# Side-chain replacements in a minibinder against a DUF4351 domain-containing protein

The target was a DUF4351 domain-containing protein from Thermoanaerobacterium thermosaccharolyticum.

Target sequence: MTMIAEMLIQEGKAELIIKQLKKRFNKIPELYVKRMYELNIDKLEKIGENIFDINKIEDLDKYFNDN

Starting binder sequence: SNMLSSQEQKDKIAEQREKEGQPALELLEKFVEEGINPTLEEVIEELKKKYPDKSDEMWEEMIKLSVRALVRKILRKLNNQ

A model of the two together, with the target as the first chain:
């Protein structure tokens, strides 16, 4: 059972993080963008909390390889 | 023989897809304004009352696209303030 508010929150967090990363890295590979939109809210929140520790695009890999 | 150019044909297809997605977007905007948080299934059922010919899968896809569009609209307004 998926609530619409959860879908909006998940999409909004992914969108903001992707915008931040595009400003910092100029471009993001399409595969990374796709994976970002597939992450659950908890993973997206952890990326957001650690956004200043993401200094290269590959730093995202640890968020994609867990549950 | 070609009443419409290839670009005009693509523009017409894109325009029709926006019209087909408009009911889902309008319904989502209504729920957000009213402070109502339905399930995905409840939104599908509401749309099927007015448009019974579309499948659940088609509505789910249209709702997902409408969620992304709505989020981008909100974020654009926030970034422009």
């Amino acid at each position: 059972m998926t609530m619409i508010a959860e879908m909006l929150i998940q999409e909004g967090k992914a969108e903001l993080i992707i915008k931040q990363l595009k400003k910092r890295f100029n471009k993001i590979p399409e595969l990374y963008v796709k994976r970002m939109y597939e992450l659950n809210i908890d993973k997206l929140e952890k990326i957001g909390e650690n956004i200043f520790d993401i200094n290269k695009i590959e730093d995202l890999d640890k968020y994609f390889n867990d549950n | 023989s070609n009443m419409l150019s290839s670009q005009e044909q693509k523009d017409k297809i894109a325009e029709q897809r926006e019209k087909e997605g408009q009911p889902a977007l309008e319904l989502l905007e209504k729920f957000v304004e009213e402070g109502i948080n339905p399930t995905l299934e409840e939104v599908i059922e509401e749309l099927k009352k007015k448009y019974p010919d579309k499948s659940d899968e088609m509505w789910e896809e249209m709702i997902k696209l409408s969620v992304r569009a709505l989020v981008r609209k909100i974020l654009r307004k926030l970034n422009n303030q």

All structures and effects described here were predicted by computation, and none was measured.

(1) The first candidate carried L40D/R72H. In the starting design, which served as the initial reference, binder L40 lay against target M7 and shared a backbone hydrogen bond with target T2, while binder R72 formed a salt bridge with target E15. Predicted binding was severely impaired. No reliable bound pose emerged, possibly because the pair put a charge beside methionine and weakened an ion pair.

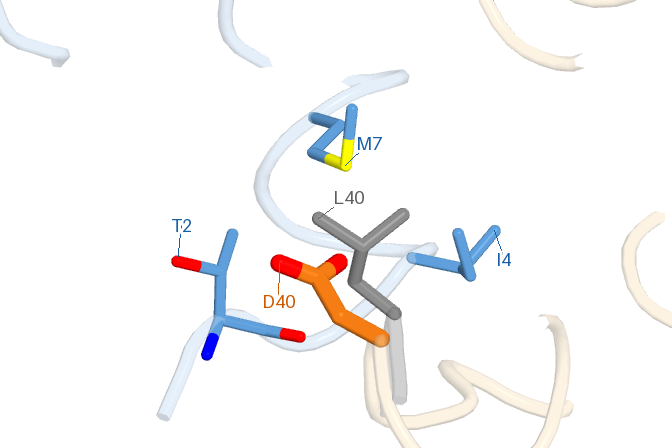
L40D overlaid on the reference pose near target T2, I4 and M7, with the old side chain gray, the new one orange and target residues blue. Throughout, dashed lines are the polar contacts of just the one model drawn; some don't hold up in repeat predictions, and the text doesn't count them.

(2) T39L/L40I altered binder L40 and the adjacent loop residue T39, which rested on target M1 and M3. In essence, the pair sharply reduced modelled binding. The binder could not be placed with confidence. Both new side chains were hydrophobic, suggesting that nonpolar character alone did not satisfy this segment.

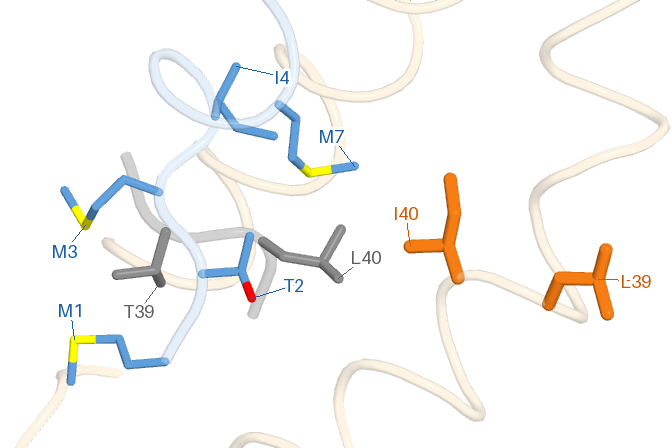
T39L/L40I overlaid on the reference pose, with target M1, T2, M3, I4 and M7.

(3) Q7L/Q22S replaced glutamines in the binder's first helix and a loop, neither in steady contact with the target. This candidate was predicted to outperform the reference and took its place. Neither new residue made a steady contact at this stage, leaving the gain unexplained.

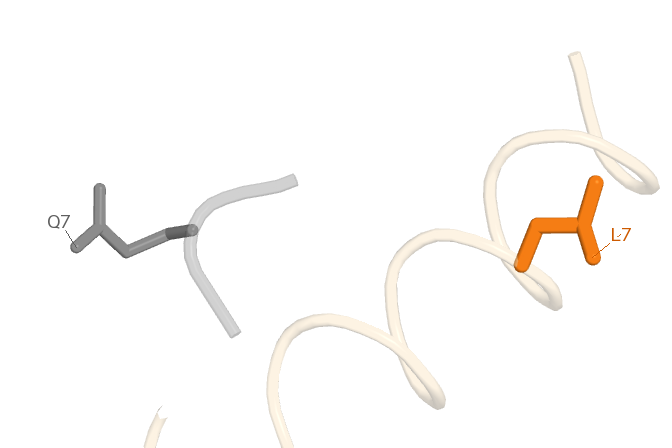
Q7L, with the previous binder overlaid on the new pose and no target residue close enough to draw.

(4) N37F/R68K changed binder loop residue N37, which touched target M3 and A5 and hydrogen-bonded to the backbone of target I4 and A5, and binder R68, which paired with target E11 and touched target Y37. The prediction indicated a likely setback. F37 met target A5 and L8 without the hydrogen bonds, K68 kept the salt bridge but lost target Y37, and binder L40 lost target M7. Any of these losses could have contributed.

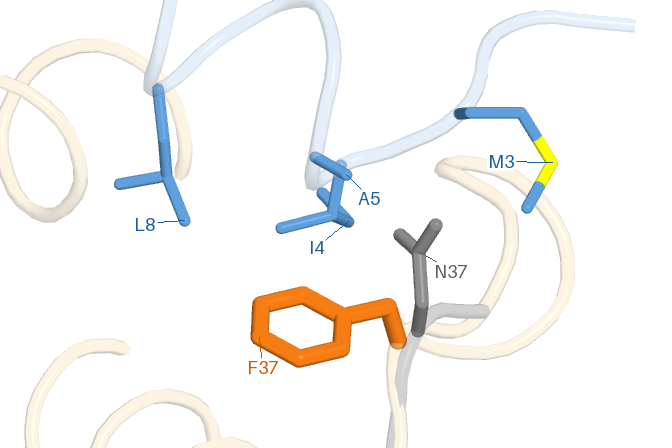
N37F with target M3, I4, A5 and L8.

(5) R68M/V71Y lay in the binder's fourth helix, where R68 paired with target E11 and V71 sat against target L8 and E11. Modelling suggested much poorer binding. No dependable complex was obtained; the missing charge, crowding by tyrosine, or both may have been responsible.

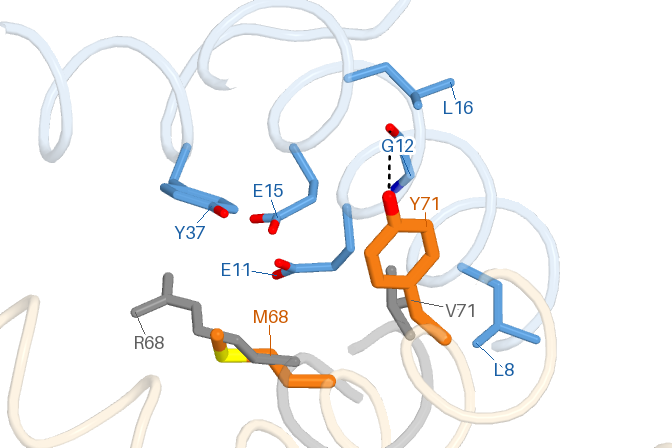
R68M/V71Y with target L8, E11, G12, E15, L16 and Y37.

(6) N37L/L75V replaced the binder's backbone-bonding asparagine and a fourth-helix leucine that contacted target E15 and L16. Computed binding was greatly impaired, and the pose was uncertain. A leucine side chain, like phenylalanine, cannot supply the hydrogen bonds of N37, although the shorter valine may also have mattered.

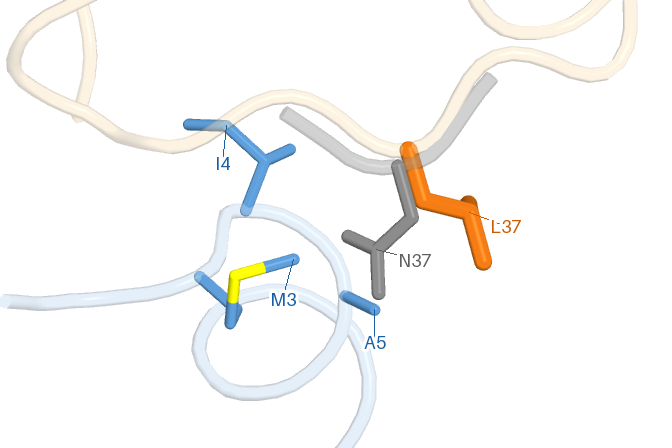
N37L with target M3, I4 and A5.

(7) L28Y/L70I exchanged two binder leucines, one in the second helix touching target I4 and one in the fourth touching target L8. The net effect was a large reduction in expected binding. Without a trustworthy pose, disturbed packing from the larger ring or altered branching remained only a possibility.

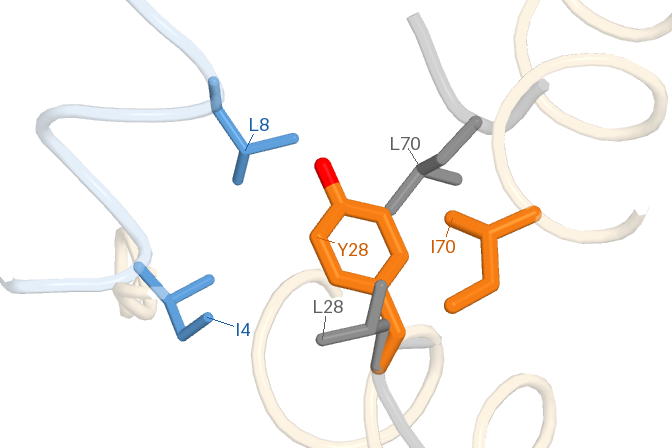
L28Y/L70I overlaid on the reference pose, with target I4 and L8.

(8) Q16E added a negative charge in the binder's first helix, at a position without lasting target contact. In the prediction, this candidate performed about like the reference, which was retained. The glutamate also found no steady partner on the target, consistent with a site outside the interface.

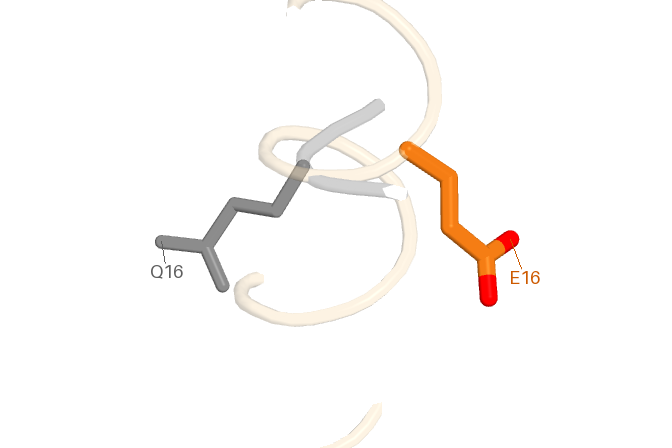
Q16E, with the previous binder overlaid on the new pose and no target residue within drawing range.

(9) A14V/L70H combined a first-helix binder position lacking steady target contact with the leucine that touched target L8. It was computed to be a likely improvement and became the reference. V14 made no steady contact and H70 still met target L8, while binder V71 gained target G12 and E15 and binder L28 lost target I4. A small shift in seating may have helped, but neither replacement could be credited alone.

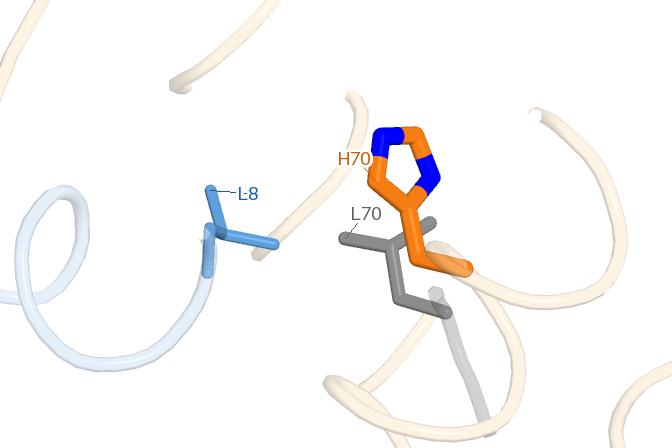
L70H with target L8.

(10) S6P/M58Y affected the binder's first and fourth helices, at sites that did not consistently touch the target. Evaluation suggested better predicted binding, and both replacements were carried forward. Neither new residue engaged the target, and binder V71 lost target G12, so the contacts offered no explanation. Proline might have steadied the start of its helix.

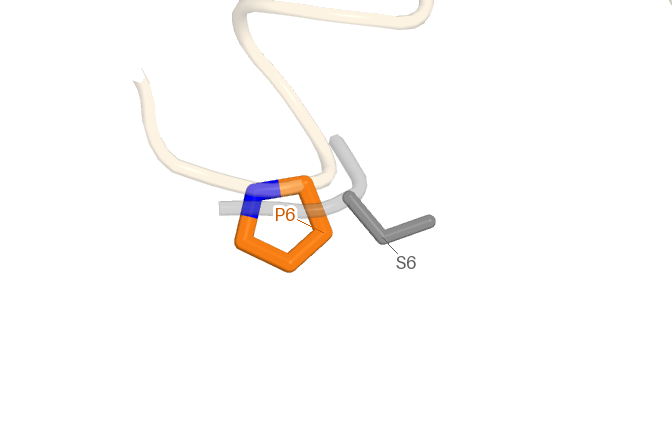
S6P, with no target residue near enough to show.

(11) V43F/R72Y put aromatic rings at binder V43, a third-helix residue against target I4, and binder R72, which paired with target E15 and by now hydrogen-bonded to target Y37. Binding was predicted to be strongly impaired. No convincing pose was found, perhaps because phenylalanine crowded target I4 or tyrosine could not replace the salt bridge.

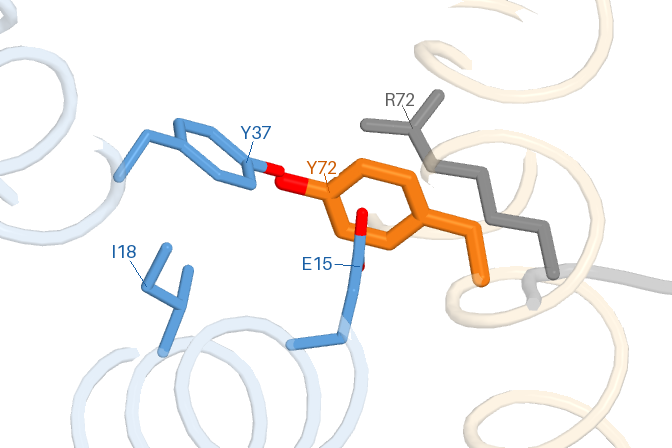
R72Y overlaid on the reference pose, with target E15, I18 and Y37.

(12) T39E changed only the binder threonine lying on target M1 and M3. By itself, it cut modelled binding drastically and left no reliable pose. Together with candidate 2, this suggested a need for a small side chain. Threonine may also have capped the binder's third helix, a role poorly filled by glutamate or leucine.

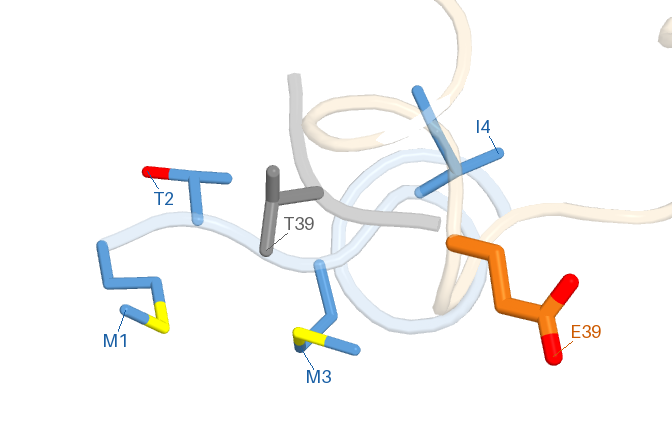
T39E overlaid on the reference pose, with target M1, T2, M3 and I4.

(13) R68K/L75I made conservative replacements at binder R68, which engaged target E11 and Y37, and binder L75, which then touched only target L16. The candidate was predicted to underperform the reference. K68 again kept the salt bridge without reaching target Y37. I75 contacted target E15 and L16, while binder V71 and R72 lost their packing against target E15. The repeated result hinted that arginine's broad guanidinium group offered more than charge, although lysine was never tested alone.

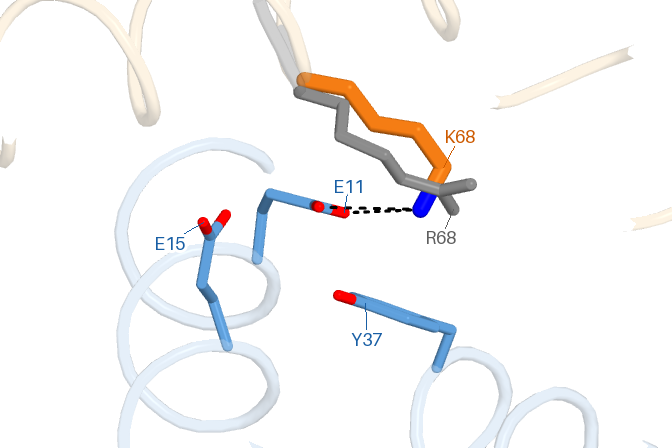
R68K with target E11, E15 and Y37.

(14) R68E/N79R reversed the charge paired with target E11 and replaced binder N79, which only grazed target K19. By prediction, this was likely a major setback. E68 sat near target E11 and R79 near target K19, so both probably met repulsion. Binder V71 and R72 also lost packing on target E15, and R72 its hydrogen bond to target Y37.

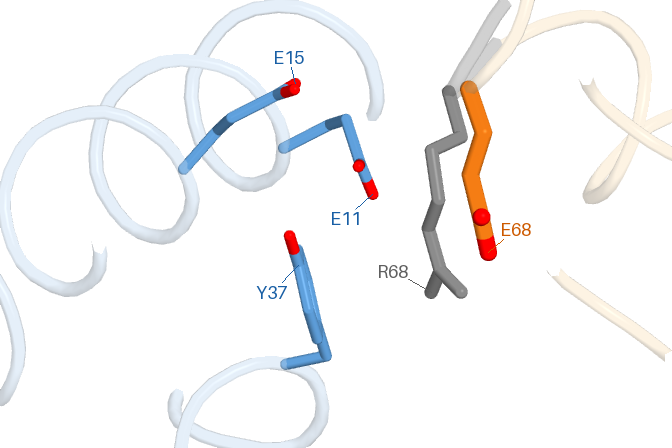
R68E with target E11, E15 and Y37.

(15) N37F/P38I altered the binder loop in which N37 bonded to the target backbone and P38 held target I4 through packing and a backbone hydrogen bond. The calculation pointed to far poorer binding. I38 preserved both interactions and binder V71 gained target G12, but F37 merely brushed target M3. Loss of the asparagine's hydrogen bonds was the likeliest cause, though removing proline may also have loosened the loop.

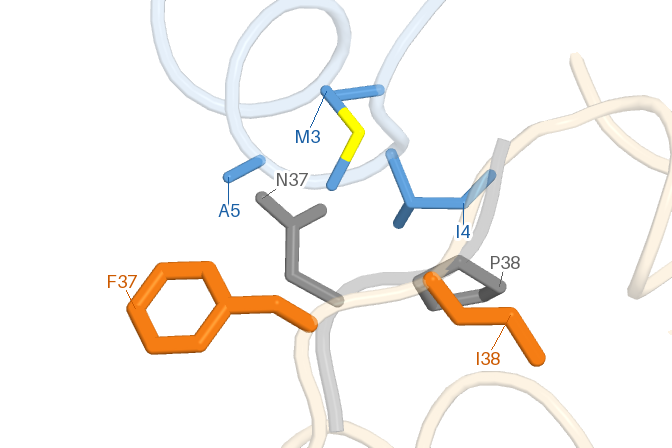
N37F/P38I with target M3, I4 and A5.

(16) L40Q/R68Q introduced glutamine at binder L40, beside target T2 and M7, and binder R68, beside target E11 and Y37. Expected binding was heavily impaired. Q40 retained the leucine's contacts, whereas Q68 traded the salt bridge for a hydrogen bond and lost target Y37. Binder R72 also lost its packing on target E15 and its bond to target Y37. Weaker charge pairing and a polar group against methionine were both plausible costs.

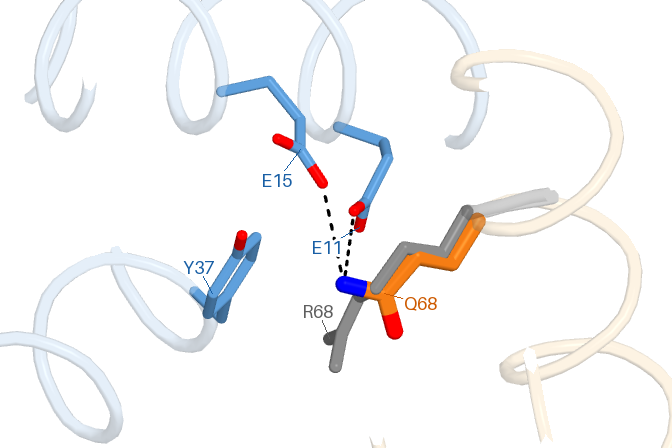
R68Q with target E11, E15 and Y37.

(17) L7R/V43P replaced binder L7, which had come to rest on target E30 and V33, and binder V43, which contacted target I4. Overall, the pair greatly reduced predicted binding. R7 lay against target Y37 instead, and P43 scarcely reached target I4. Lost hydrophobic packing, or distortion of the third helix by proline, could have accounted for this.

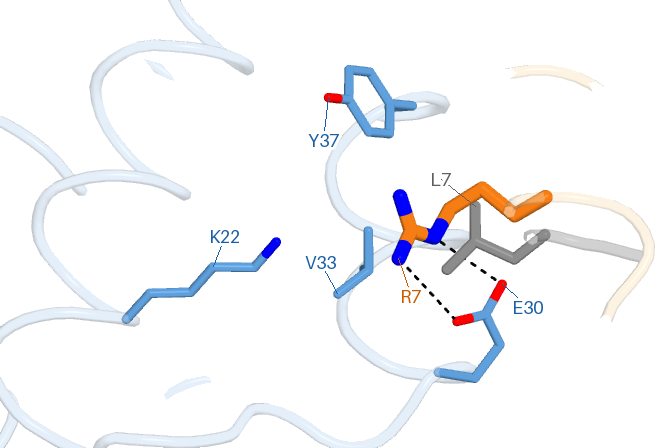
L7R with target K22, E30, V33 and Y37.

(18) M62Q replaced a methionine in the binder's fourth helix that had no persistent target contact. The binder bearing it was predicted to outperform the reference, and the replacement was kept. Q62 likewise made no steady contact, so the interface did not reveal why.

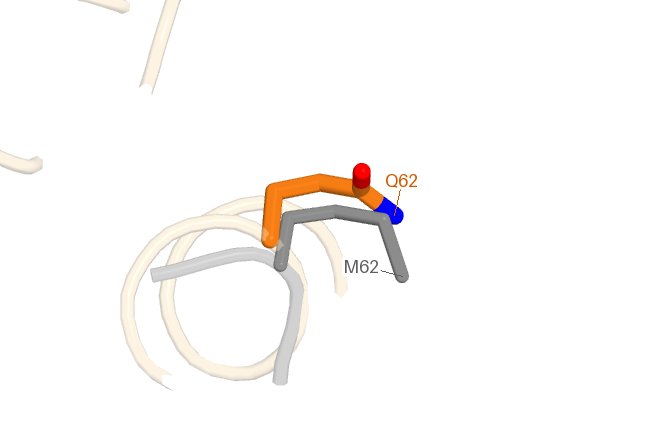
M62Q, with no target residue close enough to appear.

The best design overall was candidate 18, carrying S6P/Q7L/A14V/Q22S/M58Y/M62Q/L70H. Its predicted binding was far better than that of the starting design, and its interface was modelled with confidence.

Final binder sequence: SNMLSPLEQKDKIVEQREKEGSPALELLEKFVEEGINPTLEEVIEELKKKYPDKSDEYWEEQIKLSVRAHVRKILRKLNNQ

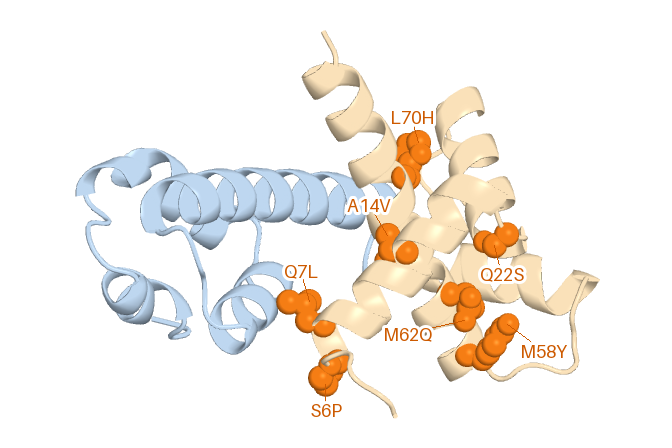
The whole final complex, with the target pale blue, the binder pale orange and side chains differing from the start as orange spheres.

The predictions favored a binder that preserved two contact regions. The first held the target's N-terminal residues, M1 to M7, through side-chain hydrogen bonds from binder N37, backbone hydrogen bonds from P38 and L40, a small T39, and aliphatic packing by L40 and V43. The second, on the binder's fourth helix, set compact V67 and V71 against target L8 and E11, and L75 against target E15 and L16. Binder arginines 68 and 72 paired with target E11 and E15, respectively, and both reached target Y37. Binder L7 added a peripheral contact with target E30 and V33.

The predictions disfavored candidates that removed binder N37, placed acidic residues at 39, 40 or 68, introduced rings at 43 or 71, or exchanged either arginine, even for lysine at 68. Of these replacements, only T39E was tested alone. The predicted gains came from candidates that changed mostly positions outside the two main regions and left these anchoring residues in place.